# Changing a nanobody against a MerR family regulator

The target is a MerR family DNA-binding transcriptional regulator from Actinomycetes.

Target sequence: MPNETGYTQDPADELLAIGPTARELQVSVETIRRWDAEGKIRSQRTLGGQRRFRRGDVDELLARLRAGTSS

Starting nanobody, numbered sequentially like the target: QVQLQESGGGLVQAGSSLRLACAATGSDSSEADIGWYRQAPGKQRGMVAIIPPDGSADYADSVKGRFTISRDNAKNTVYLQMNSLKPEDTATYYCHALPGGGRRSSRYVEIYWGQGTQVTVSS

Computed backbone of the complex, before any changes:
């Protein structure tokens, strides 16, 4: 049941740190950093400058890689 | 666009070696990450190895020490040297490419795939 107290958190907006992101995409943290710099994956930055990756974006990329679909 | 053509698959005995090649063409292929995914029957595609133009390769844990990915930028061709092959390496191997992301309006990375080459490892 959606939370009828007026608040529902969308799981796709969960933010992942770079380590979990790299593990899910089966690449090194260094590759994730390079992909971010090249625009292959999008990140947000915390106030401390650390990268965060949106769950929805990671899941979508992973699904395309696993299914073998071209963009 | 990027177009990818795989070659080099076959049927070999366990312990043998094979070398796969992926010839890449297209305007953005020289700056792409190029690599290999594989898919066994009834399973999803899994990452095997990926190599950017500068040669800093990544490997799945299951192939480290046995497989080596390399890149000949003059031929725009990526190779996967597969040593000490095991029956569990049996799969269709797909070359894939992630071109450079120079387009501000794109929200998603472009992914290109080859048609696949079969590797079968008998015990």

All structures and binding outcomes here were predicted by a model, and none was measured.

## Glutamine in place of Asp33, serine in place of Asp58

The binder's Asp33, in CDR1, formed a salt bridge with target Arg34 and a hydrogen bond to Trp35, close to the like-charged Glu38. Its Asp58, in CDR2, lay against target Val27 and Ser28 and hydrogen-bonded to Ser28 and Thr31.

Introducing both changes sharply lowered the predicted affinity, and the starting design remained the parent. The model could not place this binder reliably. Losing the carboxylates probably removed polar anchors, though their effects could not be separated.

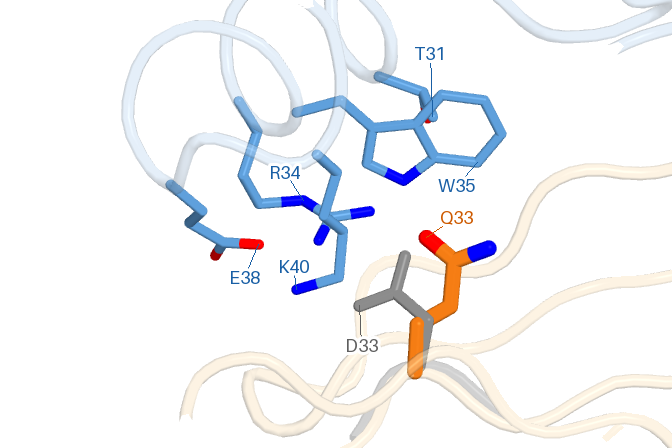
Glutamine in place of Asp33, laid onto the parent's pose near target Arg34, Trp35 and Glu38, with the old side chain gray, the new one orange and target residues blue. Each close-up shows one of several predicted models, with close polar atoms joined by dashes; the discussion ignores those that don't recur across predictions.

## Proline in place of Gly100, tyrosine in place of Arg107

In the binder's CDR3, Gly100 only grazed target Lys40, and Arg107 had no lasting contact.

This design was likely a tighter binder and became the parent. Tyr107 packed on target Gly39 and Arg42, while Pro100 brushed Glu38 and Lys40. The binder's Leu98 traded packing on Lys40 for a backbone hydrogen bond to it. A neutral ring may suit Arg42 better than another positive charge, and proline may stiffen the loop; either could have helped.

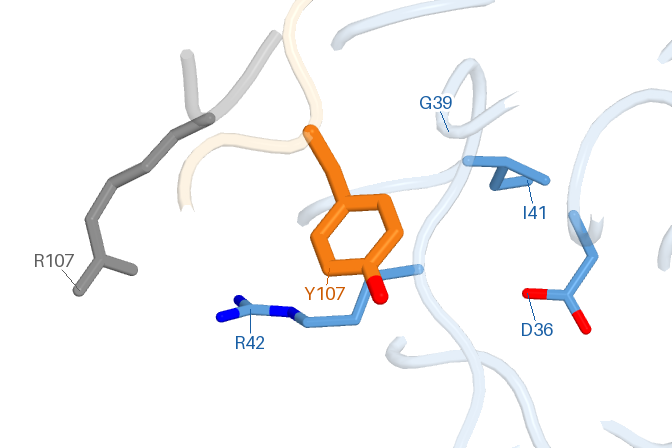
Tyrosine in place of Arg107, with target Gly39 and Arg42.

## Tryptophan in place of Tyr108, asparagine in place of Ile111

In CDR3, Tyr108 rested on target Arg64 and hydrogen-bonded to the Ser71 backbone. Ile111 packed on target Arg64 and Leu65 and paired with Ser71, backbone to backbone.

In silico, the pair looked like a wash, so the parent stayed. Trp108 found no stable partner, while Asn111 kept the backbone pairing and added hydrogen bonds to target Thr69 and Ser71. These bonds, with new packing by the binder's Ile50, His96 and Leu98, may have offset the lost contacts.

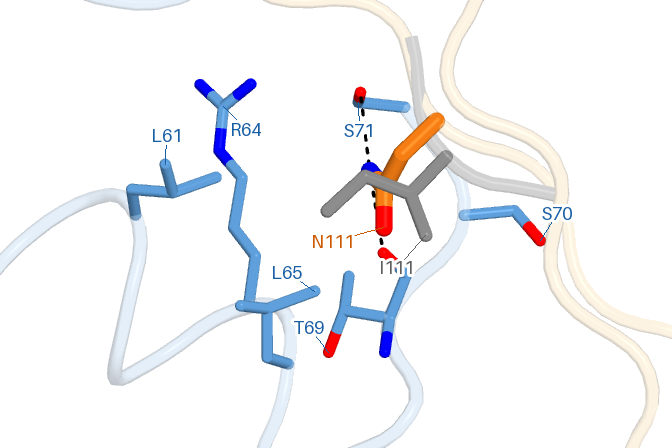
Asparagine in place of Ile111, with target Arg64, Leu65, Thr69 and Ser71.

## Phenylalanine in place of Pro52

Pro52, in CDR2, leaned on Arg34 in a target helix.

Binding was computed to be tighter, and the change was carried forward. Phe52 covered both Thr31 and Arg34, probably because a broad ring fits well against a threonine methyl group and a long arginine side chain. Target Arg34 also changed partners, leaving the binder's Asp33 for a salt bridge with Asp54 and a hydrogen bond with Ser56.

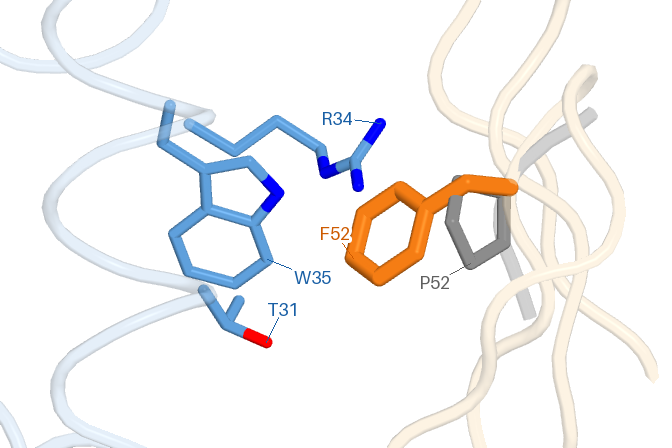
Phenylalanine in place of Pro52, with target Thr31, Arg34 and Trp35.

## Histidine in place of Tyr107

The parent's Tyr107 lay against target Gly39 and Arg42.

With histidine, the modelled binder gripped the target about as well, and tyrosine was retained. His107 still packed on Arg42 but no longer on Gly39, suggesting that a smaller ring sufficed and the Gly39 contact mattered little.

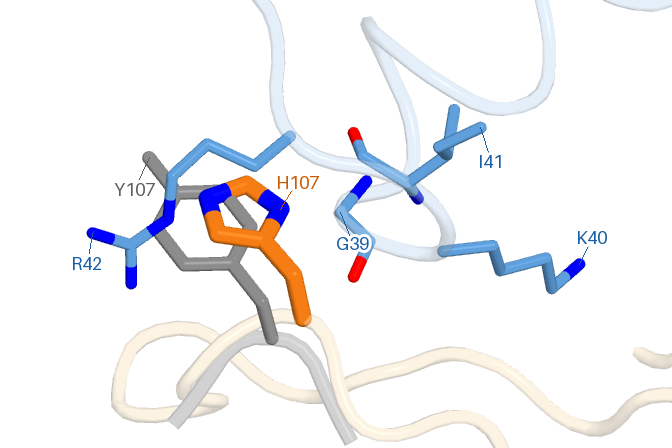
Histidine in place of Tyr107, with target Gly39 and Arg42.

## Arginine in place of Phe52, leucine in place of Gly101

Phe52 covered target Thr31 and Arg34, while Gly101, in CDR3, skimmed Glu38 and Lys40.

Predicted affinity stood far below the parent's, and both changes were dropped. Arg52 hydrogen-bonded to Thr31 and still packed on Arg34, but brought positive charges together. Leu101 scarcely reached target Glu38 and Gly39. Repulsion is a plausible cause, although the lost glycine flexibility may also have counted.

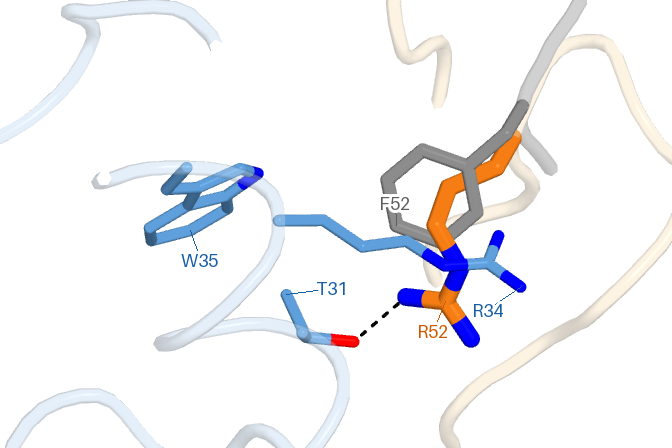
Arginine in place of Phe52, with target Thr31 and Arg34.

## Leucine in place of Ile34

The binder's Ile34, in CDR1, had no persistent contact with the target.

Introducing leucine raised the predicted affinity, and this design became the parent. Leu34 made no such contact either, so the contacts did not explain the gain.

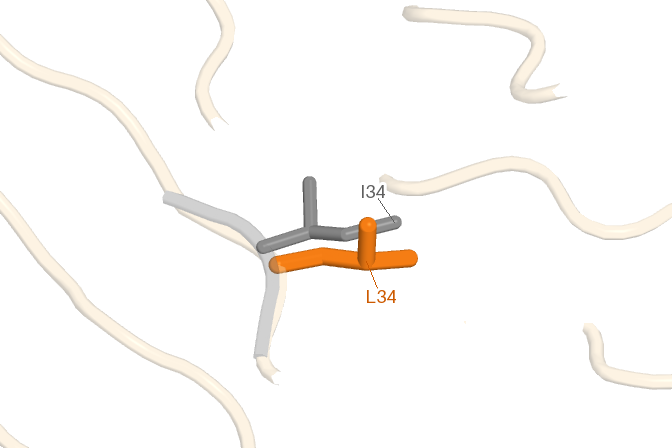
Leucine in place of Ile34, with no target residue close enough to draw.

## Valine in place of Ile111

Ile111 sat on target Arg64 and Leu65, its backbone bonded to that of Ser71.

The valine design was likely a much looser binder and was set aside. Val111 still touched Arg64 and Leu65, but the Ser71 bond disappeared, and the binder's framework Trp113 lost its packing on target Thr69 and its backbone bond to Ser70. The shorter side chain may have loosened the hold on the target's C-terminal tail, which asparagine had preserved through hydrogen bonds.

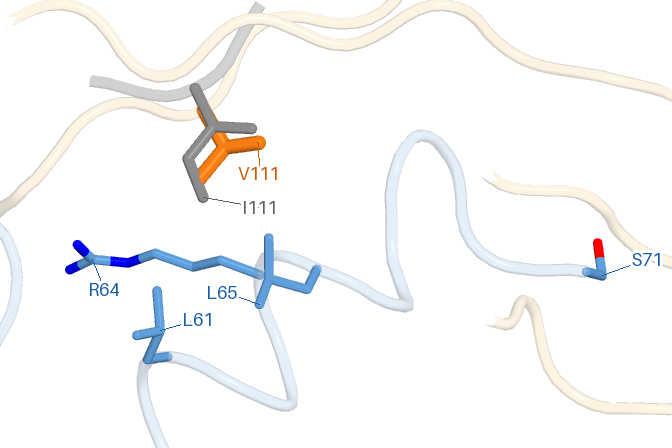
Valine in place of Ile111, with target Arg64, Leu65 and Ser71.

## Alanine in place of Leu98, valine in place of Tyr107

Leu98, in CDR3, packed on target Trp35 and Lys40 and made a backbone hydrogen bond to Lys40. Tyr107 rested on target Arg42.

Checked in silico, this was a major downgrade, and the parent stayed. Ala98 kept Lys40 but lost Trp35, and Val107 packed on target Asp57 instead of Arg42. The binder's Met47 also left target Gln26, and its Tyr108 stopped packing on Arg64. Shrinking both side chains may have left the loop poorly supported.

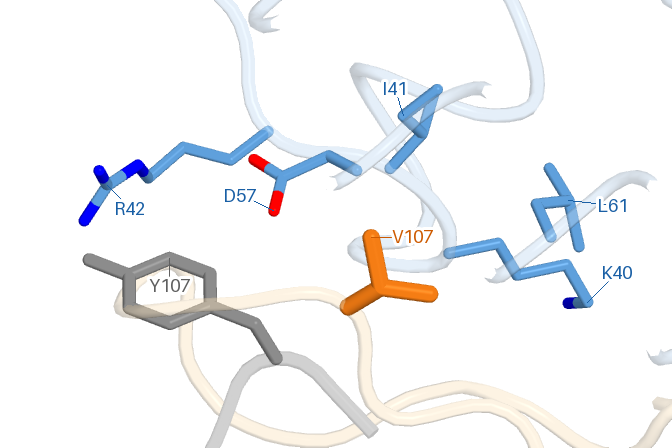
Valine in place of Tyr107, with target Arg42 and Asp57.

## Aspartate in place of Ser56

Ser56, in CDR2, hydrogen-bonded to target Arg34.

Computed binding was essentially unaltered, and serine stayed. Asp56 packed on Arg34 and formed a salt bridge with it. Since the binder's Asp54 already paired with that arginine, another carboxylate may have offered little beyond the cost of shedding its water.

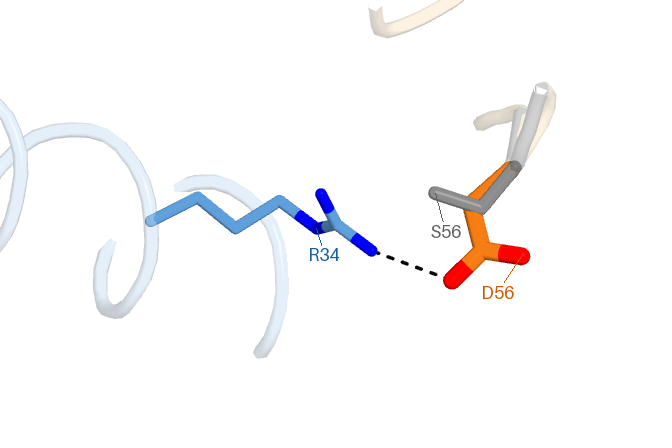
Aspartate in place of Ser56, with target Arg34.

## Alanine in place of Pro99, aspartate in place of Ile111

Pro99, in CDR3, lightly touched target Lys40. Ile111 engaged target Arg64, Leu65 and Ser71.

With these changes, the binder was predicted to grip far worse, and neither was kept. The pose shifted, Ala99 had no steady partner, and Asp111 retained only its packing on Arg64. The binder's Trp113 again lost its bond to target Ser70. A charge probably sat poorly beside the hydrophobic Leu65, though alanine's share was unknown.

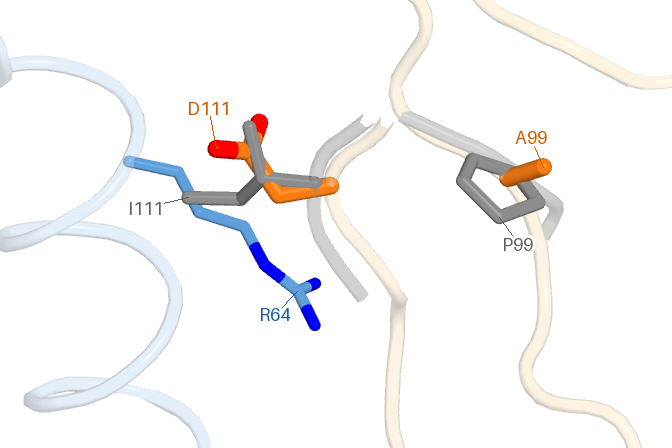
Aspartate in place of Ile111 and alanine in place of Pro99, with target Arg64 and the old binder laid onto the new pose.

## Tyrosine in place of Leu98, glutamine in place of Tyr112

Leu98 contacted target Trp35 and Lys40, while Tyr112, at the end of CDR3, grazed target Ser70.

Modelled affinity fell well below that of the parent, which was retained. Tyr98 kept the old partners and reached target Leu61, whereas Gln112 made no lasting contact. The binder's Val109 came off target Lys40, and Ile111 and Trp113 lost their backbone bonds to the tail. Either change could have displaced this stretch, outweighing the added contact.

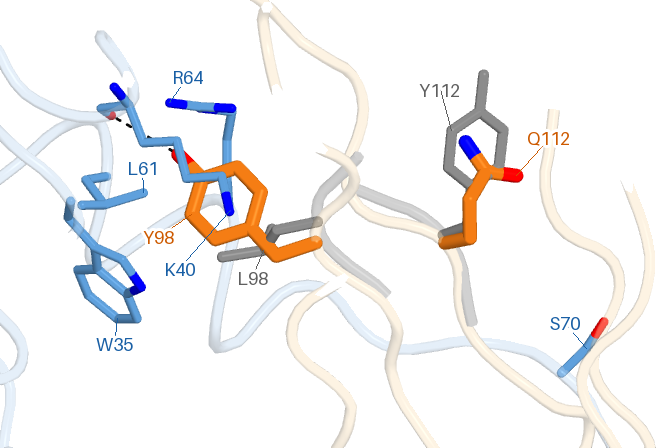
Tyrosine in place of Leu98 and glutamine in place of Tyr112, with target Trp35, Lys40, Leu61 and Ser70.

## Serine in place of Asp33

In this parent, Asp33 hydrogen-bonded to target Trp35 and formed a salt bridge with Lys40, still near Glu38.

Introducing serine lowered the predicted affinity, so aspartate stayed. Ser33 held neither partner, and the binder's Ile50 also lost its packing on Trp35. The carboxylate's bonds were apparently worth more than any relief from repulsion by Glu38.

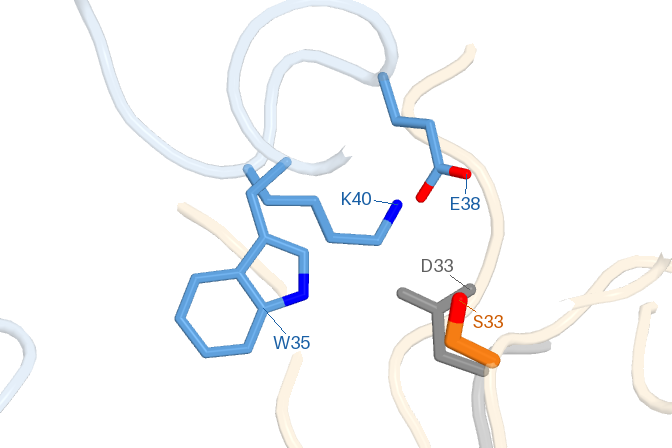
Serine in place of Asp33, with target Trp35, Glu38 and Lys40.

## Leucine in place of both Phe52 and Tyr108

Phe52 spanned target Thr31 and Arg34. Tyr108 both packed on and hydrogen-bonded to target Arg64.

This design was likely far looser than the parent and was discarded. Leu52 reached only Arg34, which lost its hydrogen bond with the binder's Ser56, and Leu108 merely brushed target Glu60 and Arg64. Both sites lost contact, so either could have contributed.

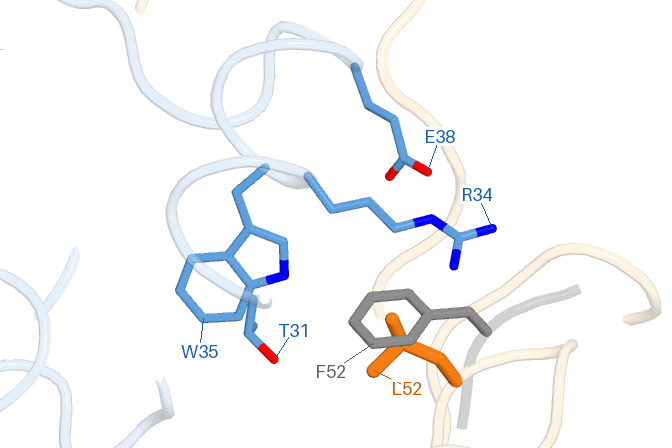
Leucine in place of Phe52, with target Thr31 and Arg34.

## Glutamate in place of Gly102

Gly102, in CDR3, had no regular partner on the target.

The computed result was a wash, and glycine was kept. Glu102 found no partner either, so its charge probably faced solvent.

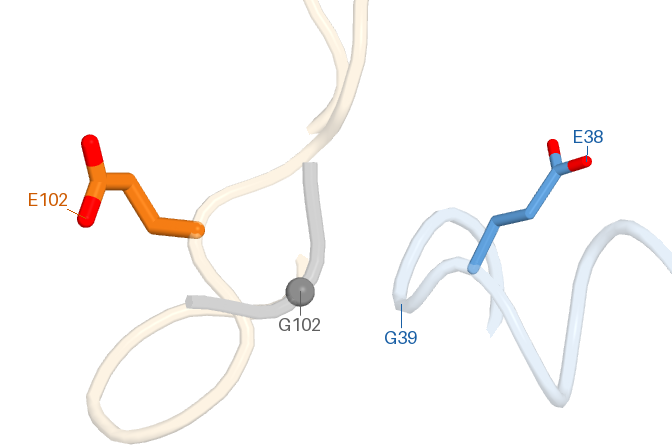
Glutamate in place of Gly102, with target Glu38 and Gly39.

## Histidine in place of Asp33, asparagine in place of Gly101

Asp33 bonded to target Trp35 and Lys40, and Gly101 lay at the edge of target Glu38 and Lys40.

Much weaker binding was computed, with no dependable pose, and the parent stayed. Histidine could not supply the negative charge that paired with Lys40, a likely factor, though asparagine may have added to the loss.

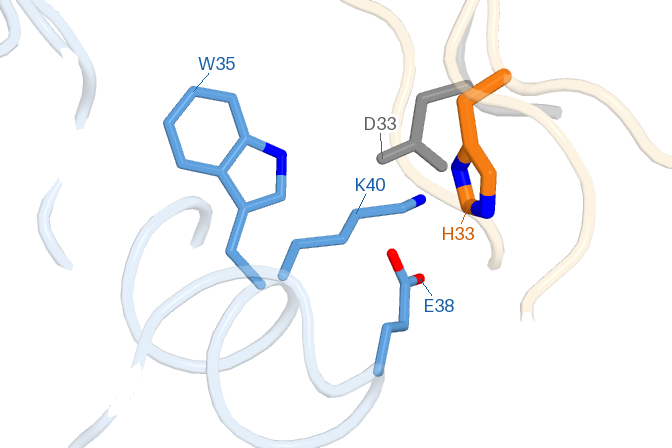
Histidine in place of Asp33, laid onto the parent's pose near target Trp35, Glu38 and Lys40.

## Glutamine in place of Phe52, glutamate in place of Asp54

In CDR2, Phe52 lay over target Thr31 and Arg34, and Asp54 formed a salt bridge with Arg34.

The modelled binder gripped much less well, and neither change was adopted. Gln52 hydrogen-bonded to both residues and packed on Arg34, while Glu54 kept the bridge. Framework contacts from the binder's Gln44 and Met47 were partly lost. Hydrogen bonds seemed a poor substitute for the ring, although the longer acid was not tested alone.

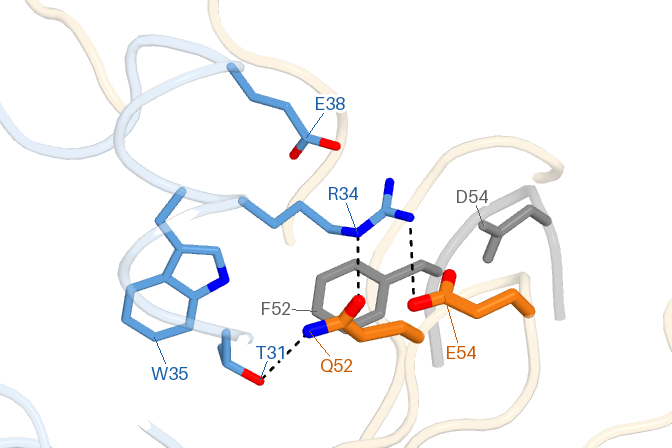
Glutamine in place of Phe52 and glutamate in place of Asp54, with target Thr31 and Arg34.

## Tyrosine in place of Asp33

Asp33 linked target Trp35 and Lys40 through its carboxylate.

Predicted affinity with tyrosine stood far below the parent's, and aspartate was retained. The model found no convincing pose. Tyrosine removed the charge, as serine had, and its bulk may also have crowded the site.

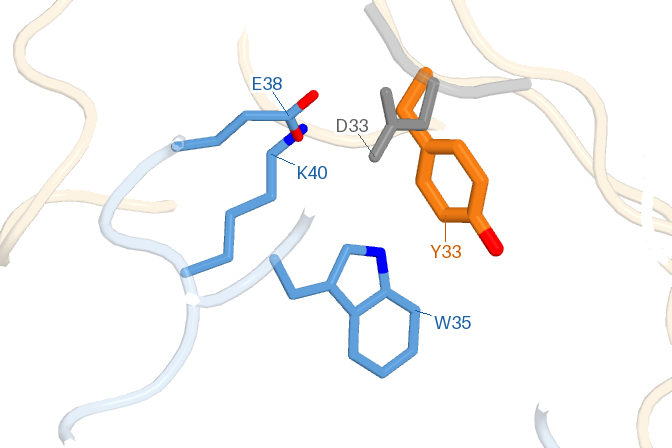
Tyrosine in place of Asp33, laid onto the parent's pose near target Trp35, Glu38 and Lys40.

## Leucine in place of both Pro99 and Tyr108

Pro99 made only glancing contact with target Lys40, while Tyr108 packed on and hydrogen-bonded to target Arg64.

Introducing the two leucines raised the predicted affinity, and both were kept. Leu99 had no steady contact, but CDR3 rearranged. Leu108 packed on target Lys40, Ile41 and Arg42, Tyr107 moved from Arg42 to Glu60 and Arg64, and Pro100 settled on Lys40. The binder's Leu98 gave up target Trp35 and its bond to Lys40. Leu108 had found little to touch when paired with Leu52, so removing Pro99 may have freed the loop to seat it, though neither change was isolated.

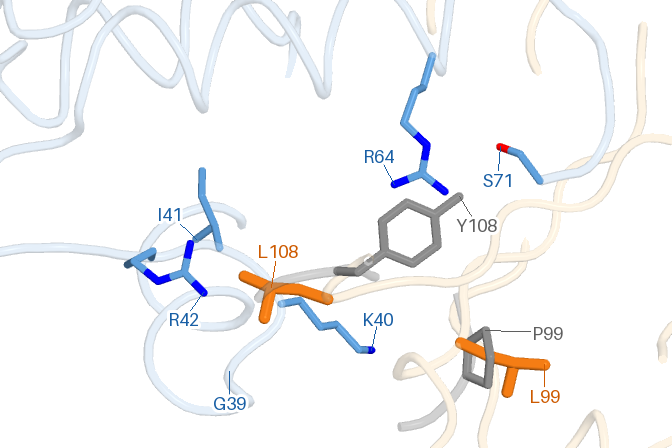
Leucine in place of Pro99 and Tyr108, with target Lys40, Ile41, Arg42 and Arg64.

## What the predictions favor for this target

The last design was the best overall, with a confidently modelled interface and far better predicted binding than the start. It carried the changes to Leu34, Phe52, Leu99, Pro100, Tyr107 and Leu108.

Final sequence: QVQLQESGGGLVQAGSSLRLACAATGSDSSEADLGWYRQAPGKQRGMVAIIFPDGSADYADSVKGRFTISRDNAKNTVYLQMNSLKPEDTATYYCHALLPGGRRSSYLVEIYWGQGTQVTVSS

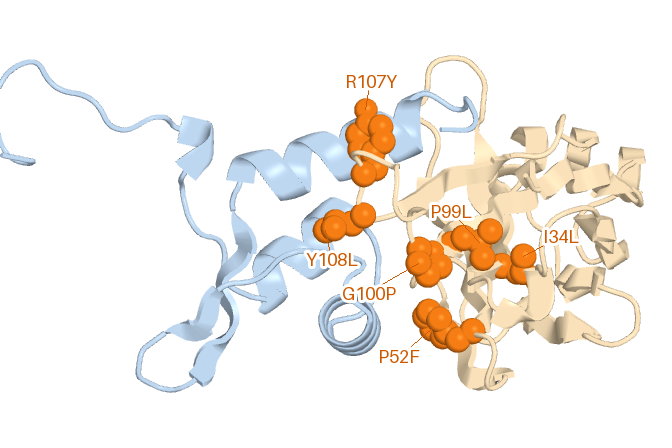
The final complex, with the target pale blue, the binder pale orange and the changed side chains as orange spheres.

The predictions favor aspartate at binder position 33, facing target Trp35 and Lys40, and an aromatic ring at 52 over target Thr31 and Arg34. Binder Asp54 and Ser56 supplied polar partners for Arg34, where another acid added nothing. Binder Asp58 bonded to target Ser28 and Thr31, with Met47 on Gln26 and Val27.

In CDR3, the favored design placed nonpolar Leu98, Pro100, Leu108 and Val109 around target Lys40, and a ring at 107 against Glu60 and Arg64. Binder Ile111 and Trp113 covered target Leu65 and held the tail through backbone bonds, with Tyr37 also on Leu65 and Gln44 on Arg66. Leucine was preferred at binder position 34 for reasons the contacts did not reveal.

The predictions argue against replacing the binder's Asp33 or shortening Ile111 to valine. Less certainly, because the changes came in pairs, they disfavor a nonaromatic residue at 52, alanine or tyrosine at 98, valine at 107 and an acid at 111.